# Shaping a nanobody against a DUF2513 protein

An arginine projects from a helix near the N terminus of our target, a DUF2513 domain-containing protein from Coriobacteriales. Around it lies a mostly helical site that mixes charged and nonpolar side chains. The binder is a 123-residue nanobody.

Target sequence: MKRDLDLVRCILISVEKSDGPIGDAMLAKCCEDISRLAFHVELMQAHGLLTASVKRDACGDPLSLEVGGLTWEGYDYLDAIRSPQVWNRAKDAISRAVGDTSLSIVKQTCTTVATGLIMSNLGL

Starting nanobody: QVQLVESGGGLVQPGGSLRLSCAASGRGFSISFINWVRQPPGKGLEWVSGIDMVTDEIVYADSVEGRFTIIRDNDKKMVYLQMTSLKTEDTAVYYCAKDLGFFGEDASGLKSEGQGTQVTVSS

The predicted pose of the binder on its target:
Amino acid sequence: MKRDLDLVRCILISVEKSDGPIGDAMLAKCCEDISRLAFHVELMQAHGLLTASVKRDACGDPLSLEVGGLTWEGYDYLDAIRSPQVWNRAKDAISRAVGDTSLSIVKQTCTTVATGLIMSNLGL
Amino acid sequence: QVQLVESGGGLVQPGGSLRLSCAASGRGFSISFINWVRQPPGKGLEWVSGIDMVTDEIVYADSVEGRFTIIRDNDKKMVYLQMTSLKTEDTAVYYCAKDLGFFGEDASGLKSEGQGTQVTVSS
Repeated sequence: MKRDLDLVRCILISVEKSDGPIGDAMLAKCCEDISRLAFHVELMQAHGLLTASVKRDACGDPLSLEVGGLTWEGYDYLDAIRSPQVWNRAKDAISRAVGDTSLSIVKQTCTTVATGLIMSNLGL
Repeated sequence: QVQLVESGGGLVQPGGSLRLSCAASGRGFSISFINWVRQPPGKGLEWVSGIDMVTDEIVYADSVEGRFTIIRDNDKKMVYLQMTSLKTEDTAVYYCAKDLGFFGEDASGLKSEGQGTQVTVSS
């Protein structure tokens, strides 16, 4: 299962908007497939973006999940990718250039795109 | 991956109105950035507008702001482009597309995603 950067972004935005822990029922707007959702949430936790728990059955299949909140690093990453204009430019550039990427490259690329937009506006 | 099919084009008089439809199928409608682009006769592709389905933010090109409106319908997995005060320069083939990322400046591969819908504004 490949990482879906749009799904990662939707999860981060949804968790930030919540006043408390958010479960798979609320995250269904991002992804109705609990297996895909659990895959991404567990990777995001392993990379230090959020805190979460996934309940699994005896076969290892996910039954439910809950995201407790964003970490400091999760907020920093979200702030870099929040803008639709920045996100679409950065995501496209990353996909064309490397095909596979790290979170630090995604964040750096979004920062570079945002800087370019700011510099363009200043020329006005 | 979300698949997008546009429809609803036709012939209208200057000053008229028309509503284009973008029907989504597959996975990822609610997390996509969906764009409208157009190709006027004998010209390259021009970005028209887009909606971030995650944040609900809508962006319009200057040439259409105030005249065109994006409307979303999550239940039907549809995005609409409501066009009003149409001008002859709005004549083009219109496409909806995912993940342009400003591809509107260089969208040479866009035709592989759909056939487009013709809008003709003429007396």

All structures and changes in binding here are computed, and none has been checked by experiment. Numbering runs sequentially along each chain, without an antibody scheme. Each candidate is built on and compared with the baseline, the best design so far.

## Around target Arg9 and Cys10

The first candidate combines F33Y and D52V. Binder Phe33 rests against target Pro84 and Asn88, while Asp52 touches Pro84 and forms a salt bridge with Arg9. This form is predicted to perform far worse than the baseline. No reliable pose emerges, and losing the charge pair is one plausible cause.

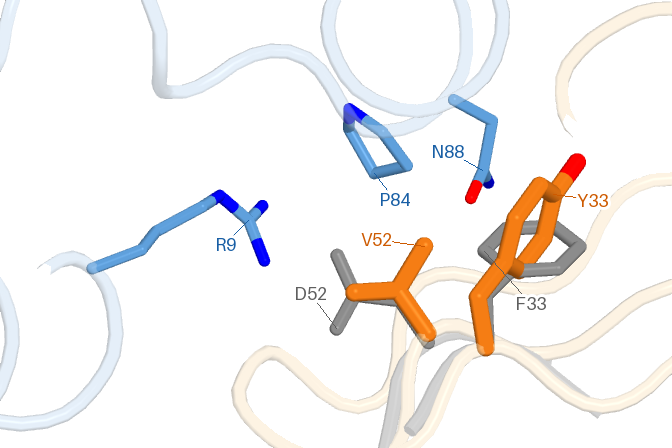
F33Y and D52V are overlaid on the earlier pose, with old side chains gray, new ones orange, and target Arg9, Pro84 and Asn88 blue. Throughout, dashed lines are the polar contacts of just the one model drawn; some don't hold up in repeat predictions, and the text doesn't count them.

Next come S30F, I31T and V54P. Binder Ser30 hydrogen-bonds to the target's Lys29 backbone, Ile31 contacts Asp6, Leu7, Cys10 and Cys30, and Val54 meets Cys10 and Ile13. The modelled complex is likely tighter, so all three enter the baseline. Phe30 lies against Lys29, Thr31 keeps the same partners, and Pro54 touches Cys10 while its backbone hydrogen-bonds to target Lys17. Binder Thr55 picks up Ile13, though Lys98 loses its salt bridge to target Asp6. Proline may steady its loop, but the credit is shared.

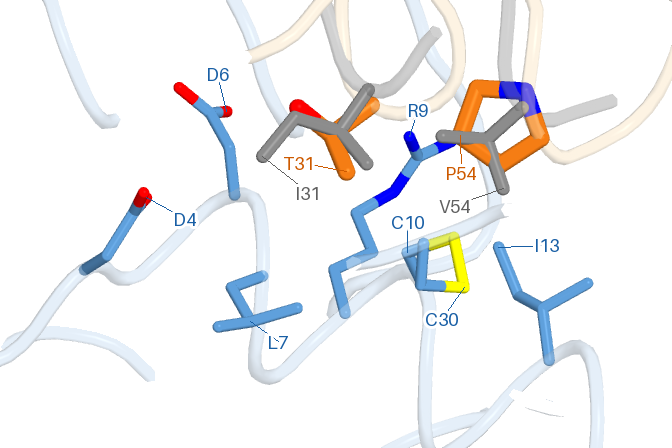
I31T and V54P appear beside target Asp6, Leu7, Cys10, Ile13 and Cys30.

T31N and G101Y alter that threonine and a glycine that grazes target Asn88, Arg89 and Asp92. With both introduced, predicted affinity falls. Asn31 hydrogen-bonds to the target's Cys30 backbone but leaves Leu7. Tyr101 engages Arg89 and Asp92, while binder Phe102 loses Arg89. The new contacts may not repay the lost packing.

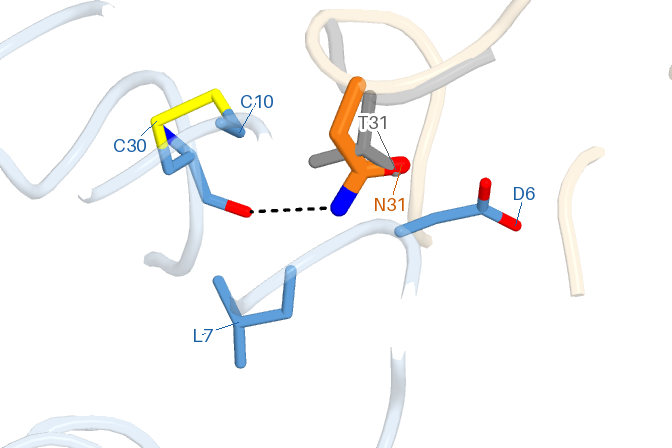
T31N is shown with target Asp6, Leu7, Cys10 and Cys30.

Another candidate carries R27G, F33M and D52N. Binder Arg27 lies against target Arg36, Phe33 against Pro84 and Asn88, and Asp52 pairs with Arg9. Together the mutations greatly weaken predicted binding, leaving no dependable pose. Asparagine resembles aspartate but lacks its charge, which again suggests a role for the salt bridge.

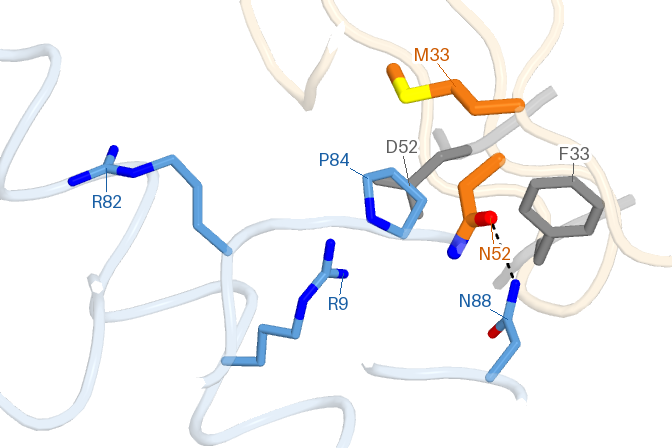
D52N and F33M appear with target Arg9, Arg82, Pro84 and Asn88.

## Along the target's Pro84 to Lys91 helix

F33N and P54Y replace the binder's ring on Pro84 and Asn88 and its proline beside Cys10 and Lys17. Relative to the baseline, they seem to strongly disfavor complex formation in the model. The pose is uncertain, but tyrosine may be too bulky at position 54.

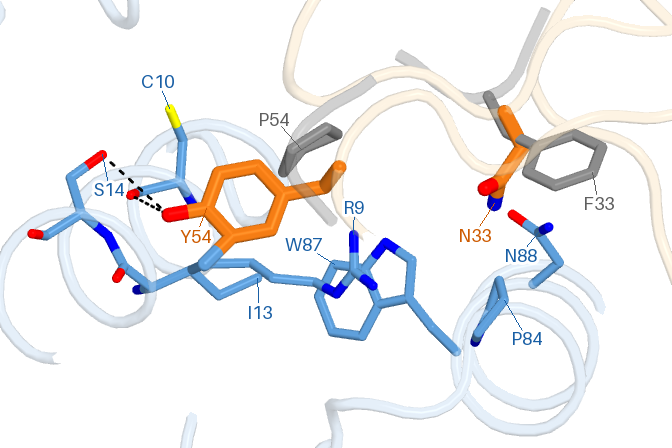
P54Y and F33N are shown near target Cys10, Ile13, Pro84 and Asn88.

F33M returns with D99R, which changes an aspartate paired with target Lys91 and close to Asp6. This variant's affinity is estimated to be lower than the baseline's. Met33 keeps only Asn88, and Arg99 scarcely reaches that residue. Giving up the attraction to Lys91 probably contributes.

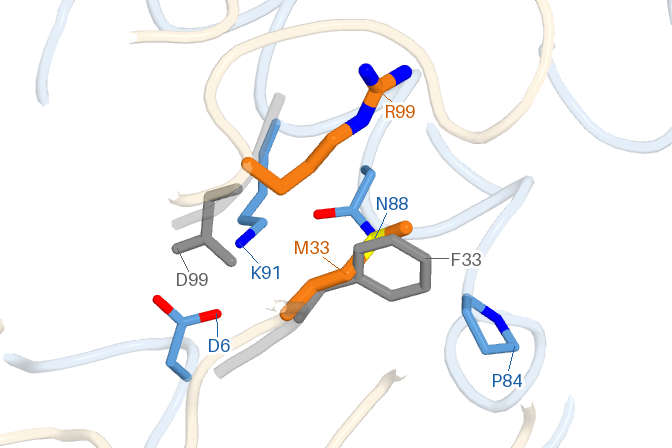
F33M and D99R appear with target Asp6, Pro84, Asn88 and Lys91.

K98E and F102D change a lysine that now only brushes target Asp6 and a phenylalanine resting on Arg89. This form is predicted to perform worse. Asp102 gains a salt bridge to Arg89, but Glu98 finds no lasting partner and binder Thr31 loses Leu7. The new charge pair may not offset the cost of shedding water.

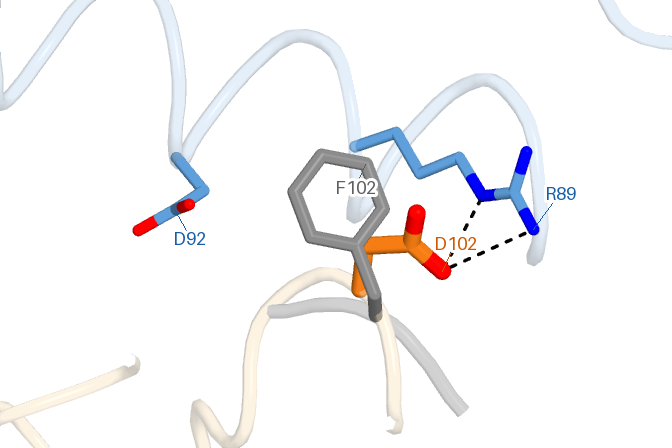
F102D is shown beside target Arg89 and Asp92.

F33T and F102W replace the binder's phenylalanines, one on Pro84 and Asn88, the other on Arg89. The computed complex is likely tighter, and both mutations are kept. Thr33 hydrogen-bonds to Asn88 while Trp102 covers target Pro84 and Gln85. Binder Pro54 also gains Ile13, and Asp56 pairs with target Lys17. The smaller residue at 33 may make room for tryptophan to take over Pro84.

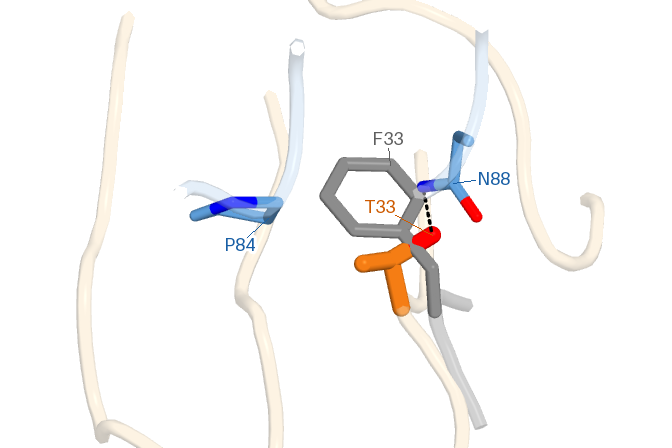
F33T appears with target Pro84 and Asn88.

## The binder loops, from target Arg36 to Arg82

R27H, F30M and D52E alter the binder's contacts with target Arg36, Lys29 and Arg9, respectively. With these introduced, predicted affinity drops sharply. Glu52 keeps the salt bridge and Met30 adds target Cys30, but His27 disengages, Thr31 loses Cys30, and Pro54 loses Ile13 and Lys17. The longer acid may displace its loop, so charge alone may not suffice.

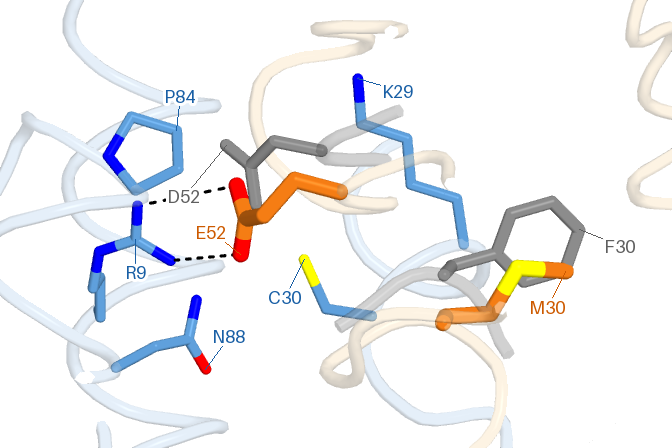
D52E and F30M are shown with target Arg9, Lys29, Cys30 and Pro84.

R27F and L100Y replace the arginine beside target Arg36 and a leucine whose backbone hydrogen-bonds to Asn88. The pair weakens predicted binding. Phe27 has no stable contact, and Tyr100 only skims Asn88. Arg27 may provide useful packing despite facing another positive charge.

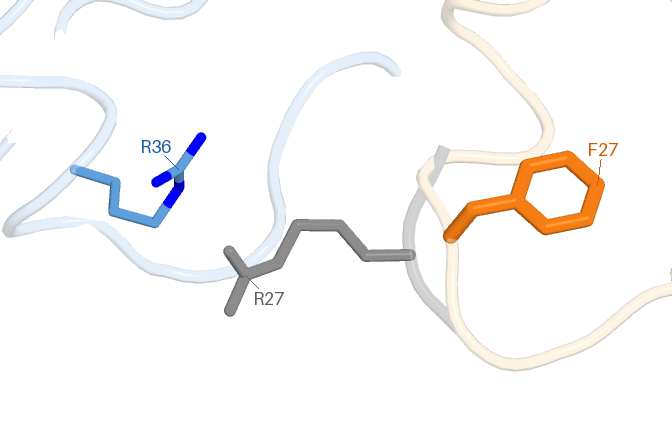
R27F appears beside target Arg36.

M53G and L100G remove the side chains of that leucine and of a methionine with no lasting target contact. In the model they seem to favor complex formation, and both join the baseline. Their own contacts do not explain this, since Gly53 has no steady partner and Gly100 loses the hydrogen bond. Elsewhere, binder Phe30 gains target Cys10 and Cys30, and Thr55 moves from Ile13 to Arg82. Glycine may let the loops settle differently.

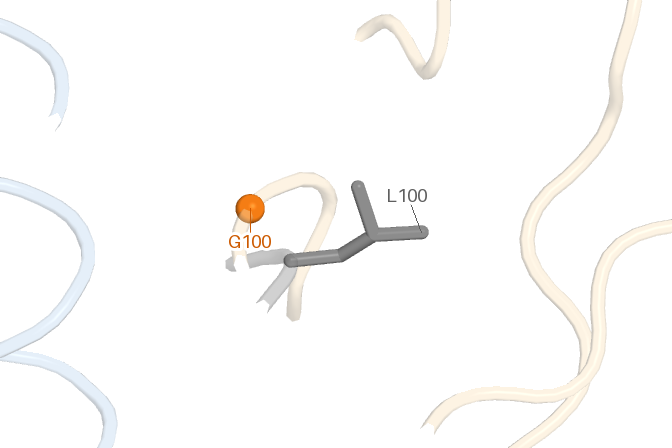
L100G is shown with no target residue near enough to draw.

R27Y and F30W change the arginine on target Arg36 and the ring now touching Cys10, Lys29 and Cys30. This variant's affinity is estimated to be lower. Tyr27 hydrogen-bonds to target Asp4 and Arg36, and Trp102 gains Arg89, yet Trp30 retains only Lys29. Lost packing on the cysteines may outweigh the gains.

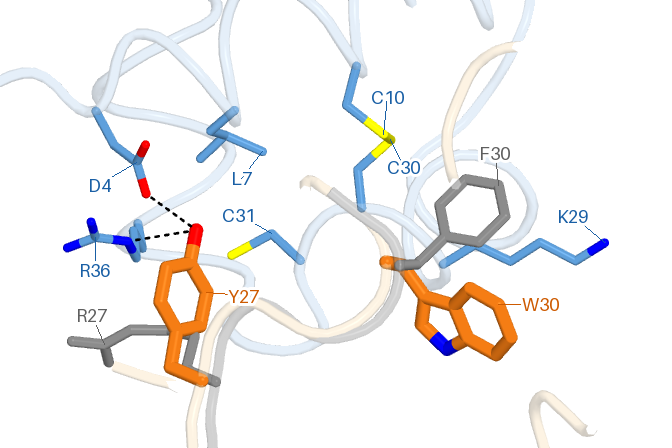
R27Y and F30W appear with target Asp4, Cys10, Lys29, Cys30 and Arg36.

T31W and P54V replace a threonine touching target Asp6, Cys10 and Cys30 and a proline contacting Cys10, Ile13 and Lys17. This form is predicted to perform far worse, with no trustworthy pose. The starting design accommodates valine at 54, so crowding by Trp31 is the likelier cause.

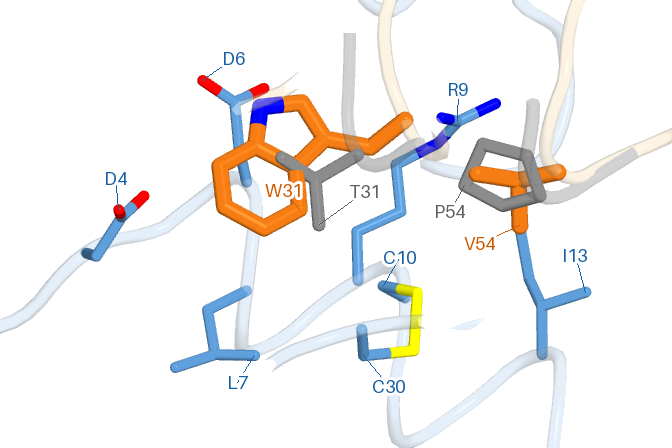
T31W and P54V are shown near target Asp6, Cys10, Ile13 and Cys30.

D52S and T55I alter the binder's partners for target Arg9 and Arg82. The modelled complex is likely much looser, and its geometry is unresolved. Serine cannot supply the salt bridge, although isoleucine may share the blame.

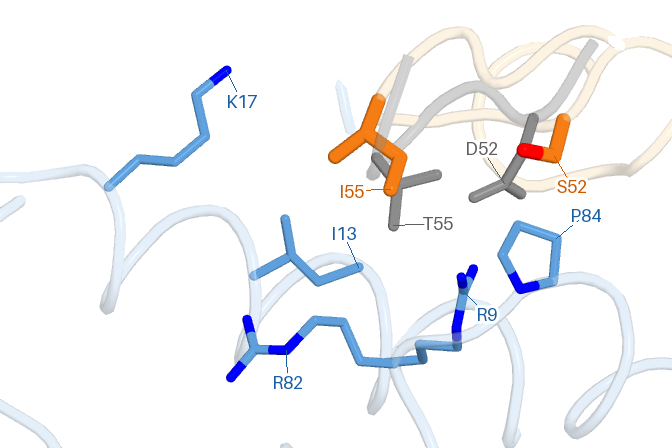
T55I and D52S appear with target Arg9, Ile13, Lys17, Arg82 and Pro84.

## The binder's third loop and its surroundings

W102H and F103I change a tryptophan now on target Pro84 and Asn88 and a phenylalanine on Gln85. They leave predicted binding about as it is, and the baseline stays. His102 meets Arg89, while Ile103 covers Pro84 and makes a backbone hydrogen bond to Gln85. The exchanged contacts may roughly balance.

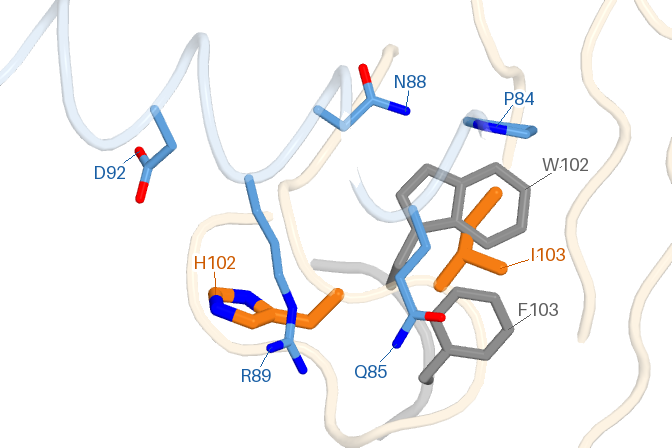
F103I and W102H are shown with target Pro84, Gln85, Asn88 and Arg89.

W102F and E105S replace the same tryptophan and a glutamate salt-bridged to target Arg89. They seem to leave modelled complex formation largely unaffected and are not kept. Phe102 merely grazes Gln85 and Arg89, and Ser105 hardly reaches Arg89. The contacts do not explain why so little changes.

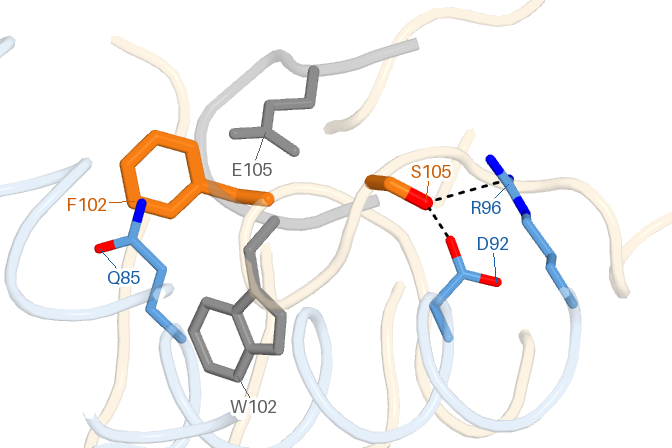
E105S and W102F appear near target Gln85, Asp92 and Arg96, with the old binder overlaid on the new pose.

P54W and S108W replace the proline against target Cys10, Ile13 and Lys17 and a serine with no stable target contact. This variant's affinity is estimated to be far lower. No convincing pose forms, and as with tyrosine, a large ring at 54 probably crowds the target helix.

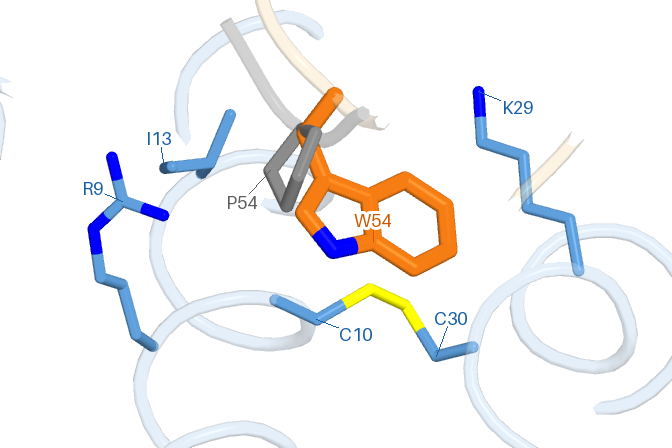
P54W is shown with target Arg9, Cys10, Ile13, Lys29 and Cys30.

## The whole interface

The best design carries S30F, I31T, F33T, M53G, V54P, L100G and F102W. It is predicted to bind far better than the starting nanobody, with a confidently modelled interface.

Final sequence: QVQLVESGGGLVQPGGSLRLSCAASGRGFFTSTINWVRQPPGKGLEWVSGIDGPTDEIVYADSVEGRFTIIRDNDKKMVYLQMTSLKTEDTAVYYCAKDGGWFGEDASGLKSEGQGTQVTVSS

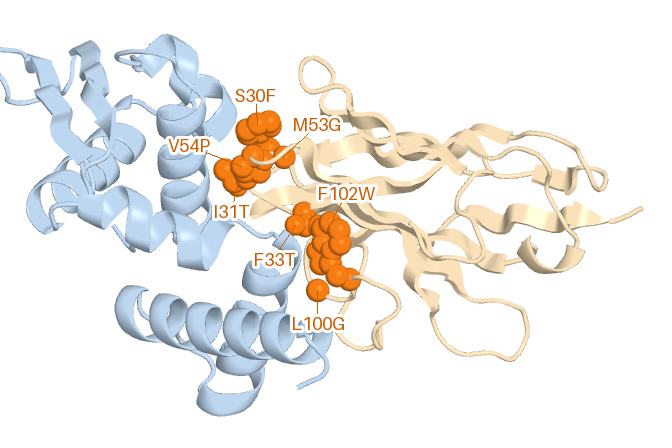
The final complex shows the target in pale blue and the binder in pale orange, with side chains that differ from the start as orange spheres.

Because every candidate combines mutations, preferences at single positions remain inferences. The predictions favor a short acid at binder position 52 facing target Arg9. Around target Cys10, they favor phenylalanine at 30 and compact residues at 31 and 54, here threonine and proline. Across the site, they favor Thr33 bonding to target Asn88 in company with Trp102, with flexible glycines at 53 and 100. Binder Asp56 and Asp99 complement target Lys17 and Lys91, while positions 102, 103 and 105 tolerate some change.

The predictions argue against neutralizing or lengthening Asp52, placing large rings at 31 or 54, reversing the charges at 98 or 99, and replacing Arg27. They also suggest that a new hydrogen bond or salt bridge is a poor trade when packing around target Leu7, Cys10 and Cys30 is lost.